# Nanobody substitutions against chromosomal protein MC1

The target is chromosomal protein MC1 from the DPANN group.

Target sequence: MVKKFYIIRSGKNPKNSKDTEHVFTGASPRQAALKAAKRGYTNFMFRERGRRNSDGTVTIHVFKGSWKLVKYPRENKPSWLPDKIRMPVVKKVQTARVEEI

Starting nanobody, numbered sequentially like the target: EVQLVESGGGLVQAGGSLRLFCAASGFDVEVNYMAWLRQAPGKRREWVALIDVEGKTSYADSVKDRFTISRDNAKNTVSLQMNSLKPEDTAIYFCARIDPDARKLWGQGTQVTVSS

Predicted complex (target, then binder):
Amino acid sequence: MVKKFYIIRSGKNPKNSKDTEHVFTGASPRQAALKAAKRGYTNFMFRERGRRNSDGTVTIHVFKGSWKLVKYPRENKPSWLPDKIRMPVVKKVQTARVEEI
Amino acid sequence: EVQLVESGGGLVQAGGSLRLFCAASGFDVEVNYMAWLRQAPGKRREWVALIDVEGKTSYADSVKDRFTISRDNAKNTVSLQMNSLKPEDTAIYFCARIDPDARKLWGQGTQVTVSS
């Protein structure tokens, strides 16, 4: 499986964002965002390294991330497993197309 | 497409070892709870081992100290090392992703048969 690289962007909005040194890999934007949430990112955005749209713009993915306790499937659950699991979760806030820089 | 494919099953004599593999596609094992379950003929499917997103492992008492679940994030695989195998370990073994917001995901399974 080939994973893609997603570069974290600093800034208040996609149009004024800049690349940082922080990178996450993932099979998709959501999978990379889950890794960012796992590392403690709560409000973030990133772009796929090396990808441009056909119109020359770059897509910026904007996410919120957190850790949540969630119920997991219960059928035949043994007592040695917890009733809830702790996992990173993300919500896609928006995508934006931006010109270079 | 999201998919899990188990492999590495076979016939082994009691006291032997096998290593099972679970290949994931369409998602990253690194950010998911992953598990092994097994089902012997005429019995219900039971949980065998779990690895959480932080790498902590949990095991059924019947396999503790004999089985080891592990994850390879670079290869996007989960493994089950099975040592000191017993006839009662004979079952179809299934890899599963734990996702509380989606349907259960597991593969078609791999047969492990332990002869005396």
């Amino acid at each position: 499986m080939v994973k893609k690289f997603y570069i974290i962007r600093s800034g208040k909005n996609p149009k004024n964002s800049k690349d940082t040194e922080h990178v996450f890999t993932g099979a998709s934007p959501r999978q990379a965002a889950l890794k960012a949430a796992k590392r403690g990112y709560t409000n973030f955005m990133f772009r796929e390294r090396g990808r441009r749209n056909s119109d020359g713009t770059v897509t910026i993915h904007v996410f919120k991330g957190s850790w949540k306790l969630v119920k997991y499937p219960r059928e035949n659950k043994p007592s040695w497993l917890p009733d809830k699991i702790r996992m990173p979760v993300v919500k896609k806030v928006q995508t934006a197309r931006v010109e270079e820089i | 497409e999201v998919q899990l494919v188990e492999s590495g099953g076979g016939l082994v004599q009691a006291g032997g070892s096998l290593r099972l593999f679970c290949a994931a596609s369409g998602f990253d094992v690194e950010v998911n709870y992953m598990a092994w379950l097994r089902q012997a003929p005429g019995k219900r499917r039971e949980w065998v081992a779990l690895i959480d997103v932080e790498g902590k492992t949990s095991y059924a008492d019947s396999v503790k100290d004999r089985f080891t679940i592990s994850r390879d994030n670079a290869k996007n695989t989960v493994s089950l090392q099975m040592n000191s195998l017993k006839p009662e370990d004979t079952a179809i073994y299934f890899c599963a992703r734990i996702d509380p917001d989606a349907r259960k995901l597991w593969g078609q399974g791999t047969q492990v048969t332990v002869s005396s």

All structures and binding outcomes here are computed, not measured.

## D28N + I98T

Problem: Binder D28 (CDR1) forms salt bridges with target K3 and K35 and hydrogen bonds with A27 and Q31; binder I98 (CDR3) rests against target Y72. Is D28N + I98T predicted to be deleterious to binding?

Solution: Yes, severely, so the starting sequence remains the working design. Neither new residue keeps a stable contact. Losing both footholds probably matters, but their effects cannot be separated.

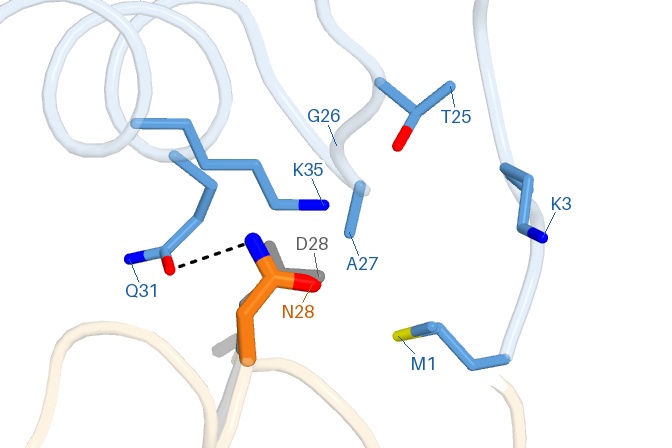
D28N near target K3, Q31 and K35, with the old side chain gray, the new one orange and target residues blue. In every panel, a dashed line is a polar contact in that particular model; some don't hold up in repeat predictions, and the text doesn't count them.

## G26F + I98L

Problem: Binder G26 (CDR1) grazes target M1, and binder I98 meets target Y72. State whether G26F + I98L is favourable or unfavourable for predicted binding.

Solution: Neither; it looks neutral and is not kept. F26 only brushes target A27, while leucine preserves the Y72 contact, apparently an even hydrophobic exchange.

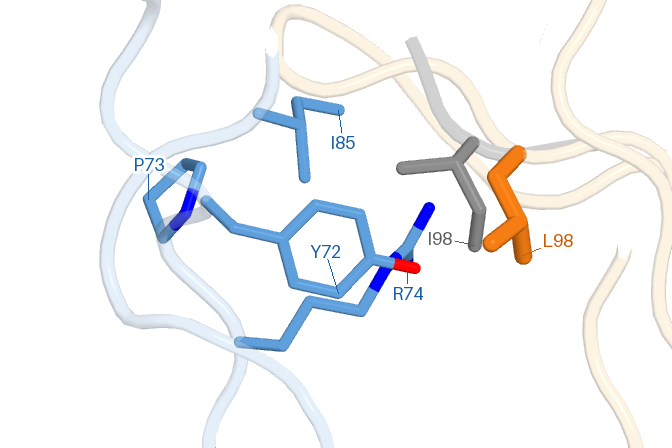
I98L beside target Y72, P73 and I85.

## Y33E + P100G

Problem: Binder Y33 (CDR1) lies against target I85 and R86, hydrogen-bonding to the latter's backbone. Binder P100 (CDR3) touches target V70 and M87. Does Y33E + P100G improve modelled binding?

Solution: No, this candidate fares worse and is dropped. E33 meets target Y72 and I85, while G100 has no lasting contact. Charge on a nonpolar surface, the missing proline ring, or both may be responsible.

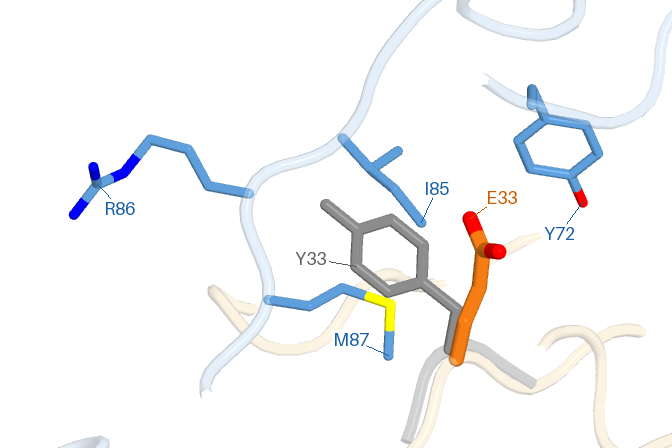
Y33E among target Y72, I85, R86 and M87.

## K104I

Problem: Binder K104 (CDR3) forms a salt bridge with target E75. True or false: K104I would boost predicted affinity.

Solution: False; it stays level, and K104 remains. Isoleucine only skims target P78, and framework contacts around target W80 rearrange. The salt bridge seems dispensable.

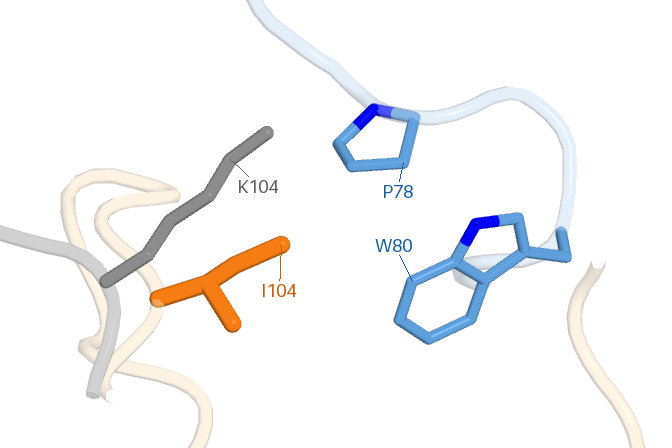
K104I near target P78 and W80, with the old binder laid onto the new pose.

## Y33F + I98V

Problem: Binder Y33 contacts target I85 and R86, and binder I98 contacts target Y72. Is Y33F + I98V expected to harm binding?

Solution: No, it is neutral and is set aside. F33 retains I85 but loses R86, while V98 touches target Y72 and P73. Tyrosine's hydrogen bond therefore appears nonessential.

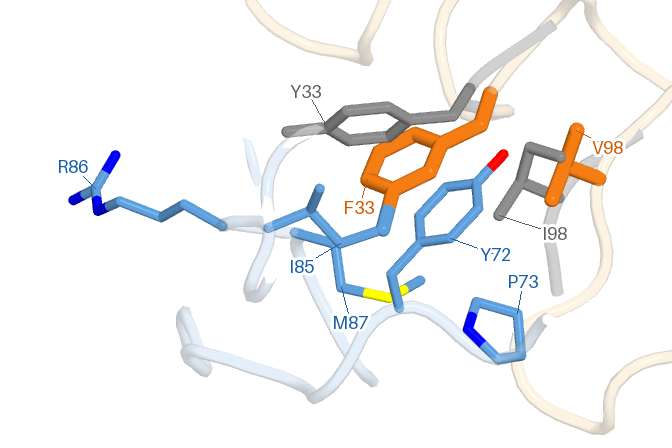
Y33F + I98V with target Y72, P73, I85 and R86.

## A102G

Problem: Binder A102 (CDR3) has no consistent target contact. State whether A102G is favourable or unfavourable in the predictions.

Solution: Neither, so the working design stands. Glycine just reaches target P73; the deleted methyl group apparently contributes little.

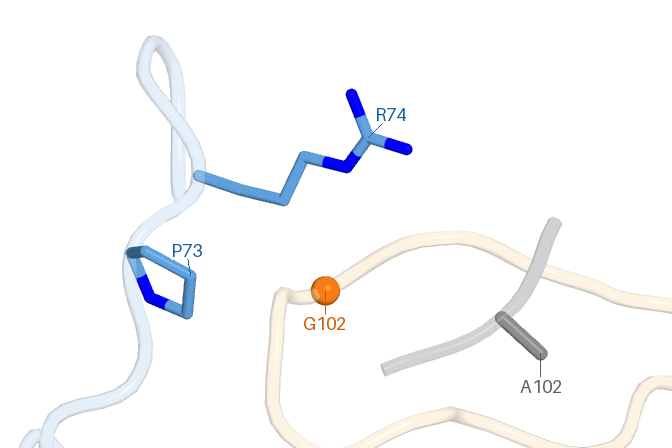
A102G near target P73 and R74, with the old binder laid onto the new pose.

## L50Y

Problem: Binder L50 (CDR2) sits against target L81. Does L50Y make the nanobody bind better in the model?

Solution: No, predicted binding stays about the same, and L50 remains. Tyrosine touches target W80 and L81, but binder W47 and S58 lose contacts along that loop. Gains and losses may cancel.

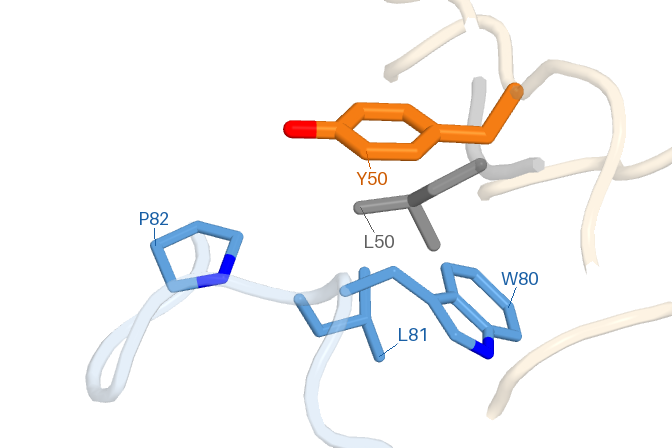
L50Y beside target W80, L81 and P82.

## D28K

Problem: Binder D28 pairs with target K3 and K35. True or false: D28K would raise computed affinity.

Solution: False; it falls sharply, and the candidate is discarded. The nanobody takes a different pose, with K28 barely reaching target R39. The target's lysines probably repel the added positive charge.

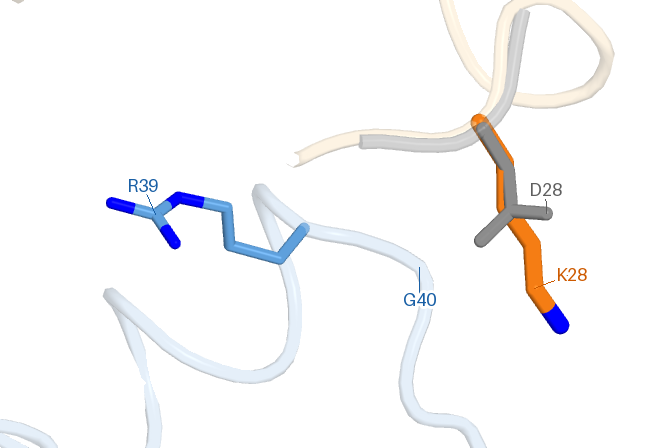
D28K near target R39 and G40, with the old binder laid onto the new pose.

## L50I + Y59I

Problem: In the binder's CDR2, L50 contacts target L81 and Y59 grazes target W80. Is L50I + Y59I deleterious to predicted binding?

Solution: No, it is neutral and is not adopted. I50 keeps L81 and adds target Y72, while I59 remains peripheral. Position 50 seems to accept varied hydrophobic shapes.

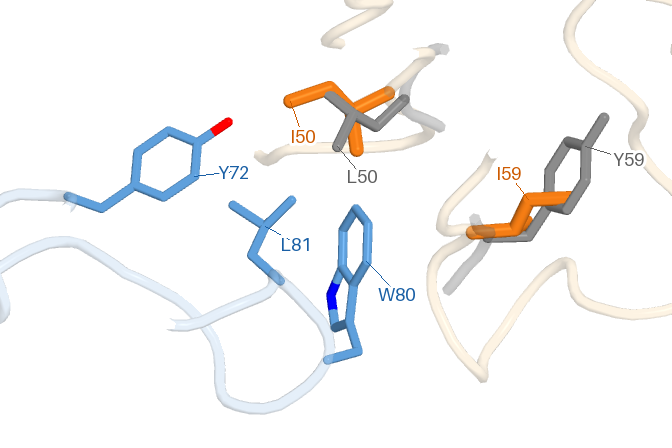
L50I + Y59I with target Y72, W80 and L81.

## D28L + A102G

Problem: Binder D28 makes polar contacts with target K3, A27, Q31 and K35; binder A102 has no stable partner. State whether D28L + A102G is favourable or unfavourable for modelled binding.

Solution: Favourable; this becomes the working design. L28 nestles against target Q31 and K35, G102 skims target V70 through P73, and binder N32 and V53 gain contact with target M87.

A102G alone is neutral, which points to leucine, although the two may cooperate. Lysine and glutamine have nonpolar stems, and covering them plausibly outweighs the lost salt bridges.

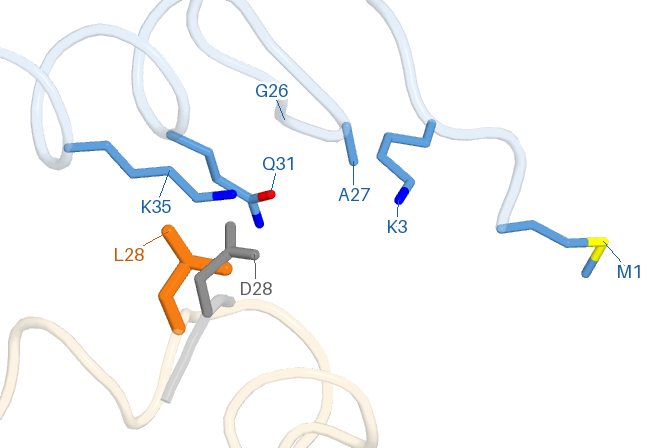
D28L among target M1, K3, Q31 and K35.

## L28N + E30Q

Problem: Binder L28 covers target Q31 and K35. Binder E30 (CDR1) touches K35 and hydrogen-bonds through its backbone to target K38. Does L28N + E30Q strengthen predicted binding?

Solution: No, it is much worse and is rejected. No reliable pose emerges, so contacts cannot explain the result. Removing a hydrophobic side chain and a negative charge beside this lysine-rich helix could each contribute.

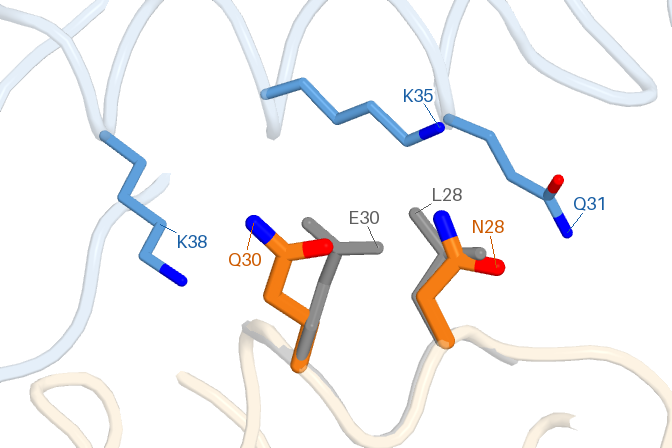
L28N + E30Q near target Q31, K35 and K38, with the variant laid onto the earlier design's pose.

## V31N + N32Y

Problem: In the binder's CDR1, V31 contacts target L34 and P88, and N32 contacts target M87. True or false: V31N + N32Y would boost expected affinity.

Solution: False; it drops steeply, and the working design stands. The model finds no trustworthy pose. Asparagine may suit valine's nonpolar site poorly, or tyrosine may crowd its neighbours.

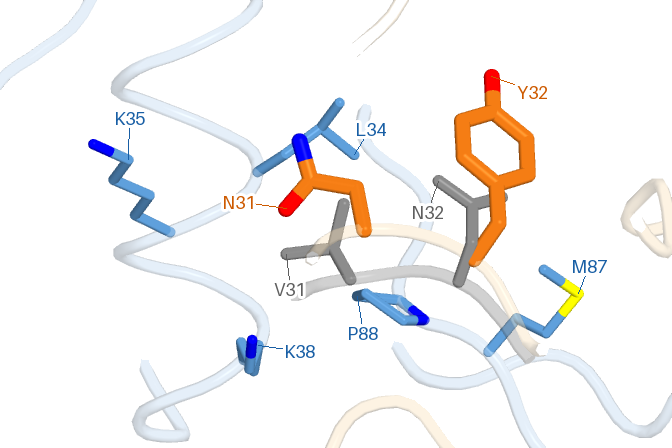
V31N + N32Y with target L34, M87 and P88.

## V53S + D101W

Problem: Binder V53 (CDR2) touches target K38, W67, M87 and P88, with a backbone hydrogen bond to K38. Binder D101 (CDR3) forms a salt bridge with target K68. Is V53S + D101W predicted to be deleterious?

Solution: No, it is neutral and is not retained. The pose shifts. S53 keeps the K38 bond and W67 contact and hydrogen-bonds to the target R86 backbone, while W101 covers target V70 and M87. These gains may offset the lost contacts.

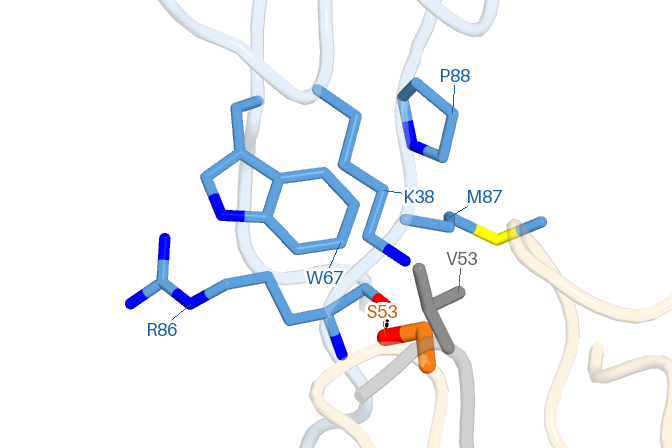
V53S among target K38, W67, R86, M87 and P88.

## Y33L

Problem: Binder Y33 now lies against target I85, R86 and M87. State whether Y33L is favourable or unfavourable for computed binding.

Solution: Favourable, and it joins the working design. L33 contacts target V70 and I85, while binder V31 gains target K35 and K38, and binder S58 gains target P82. The smaller aliphatic side chain probably fits this nonpolar patch better, letting neighbours settle closer.

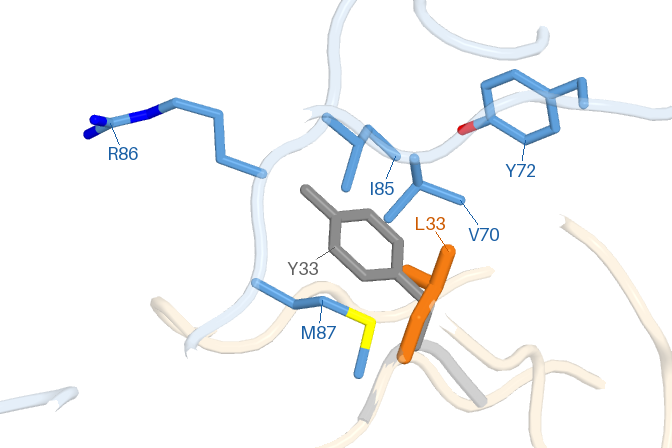
Y33L beside target V70, I85, R86 and M87.

## P100R

Problem: Binder P100 now touches target K68 and M87 and shares a backbone hydrogen bond with target K71. Does P100R improve predicted binding?

Solution: No, it stays about the same, and proline remains. Arginine keeps K68 and the backbone bond, but loses M87 and brings positive charge near K71. The preserved bond may explain the tolerance.

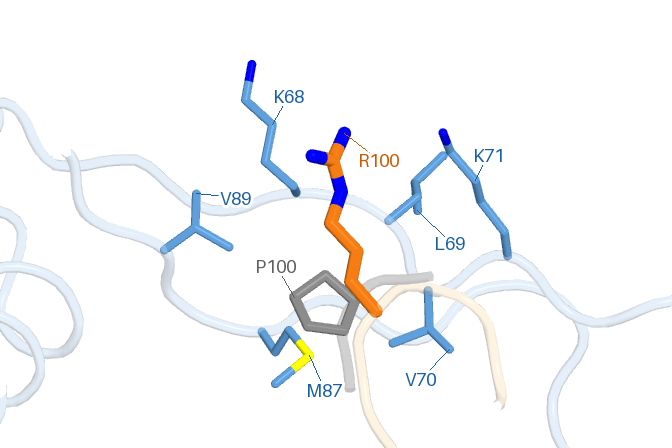
P100R near target K68, K71 and M87.

## L33I + V53W

Problem: Binder L33 contacts target V70 and I85; binder V53 sits among target K38, W67, M87 and P88. True or false: L33I + V53W would increase modelled affinity.

Solution: False; it declines greatly, and the candidate is dropped. I33 adds target M87, while W53 trades M87 for target R86, including a hydrogen bond to its backbone. These contacts do not explain the decline; tryptophan's bulk or isoleucine's branching might introduce strain.

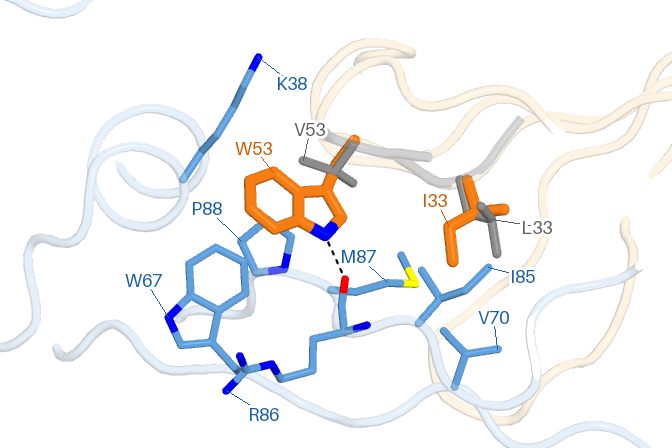
L33I + V53W with target K38, W67, V70, I85 and M87.

## The resulting design

The best design carries D28L + Y33L + A102G. It is predicted to bind far better than the start, with a confidently modelled interface.

Final sequence: EVQLVESGGGLVQAGGSLRLFCAASGFLVEVNLMAWLRQAPGKRREWVALIDVEGKTSYADSVKDRFTISRDNAKNTVSLQMNSLKPEDTAIYFCARIDPDGRKLWGQGTQVTVSS

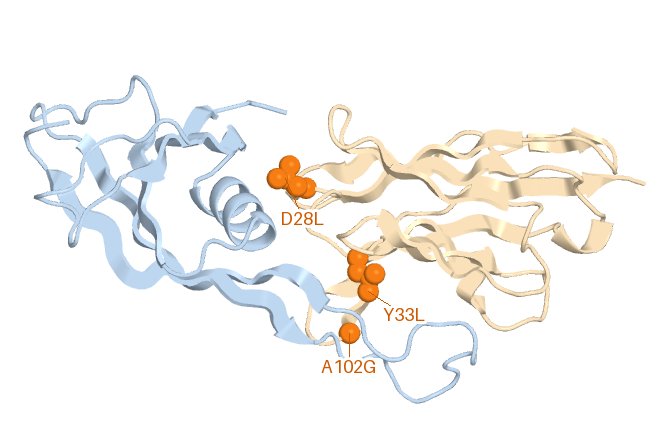
The final complex, with the target pale blue, the binder pale orange and side chains differing from the start as orange spheres.

## What MC1 wants from a binder

Along the target helix bearing Q31, L34, K35 and K38, the predictions favour leucine at binder 28 and valine at 31, with E30 pairing with target K35. Despite the target's lysines, nonpolar contact here can apparently replace salt bridges.

They also favour modestly sized hydrophobic residues nearby: binder L33 against target V70 and I85, and binder V53 against target W67, M87 and P88. Binder W47, L50, S58 and A60 hold the target loop from P78 to P82, while the backbones of binder P100 and G102 hydrogen-bond to target K71.

The predictions argue most clearly against lysine at binder 28. Both candidates with asparagine there also fare badly, as do Y33E + P100G, V31N + N32Y and L33I + V53W, although these pairs leave individual blame unresolved.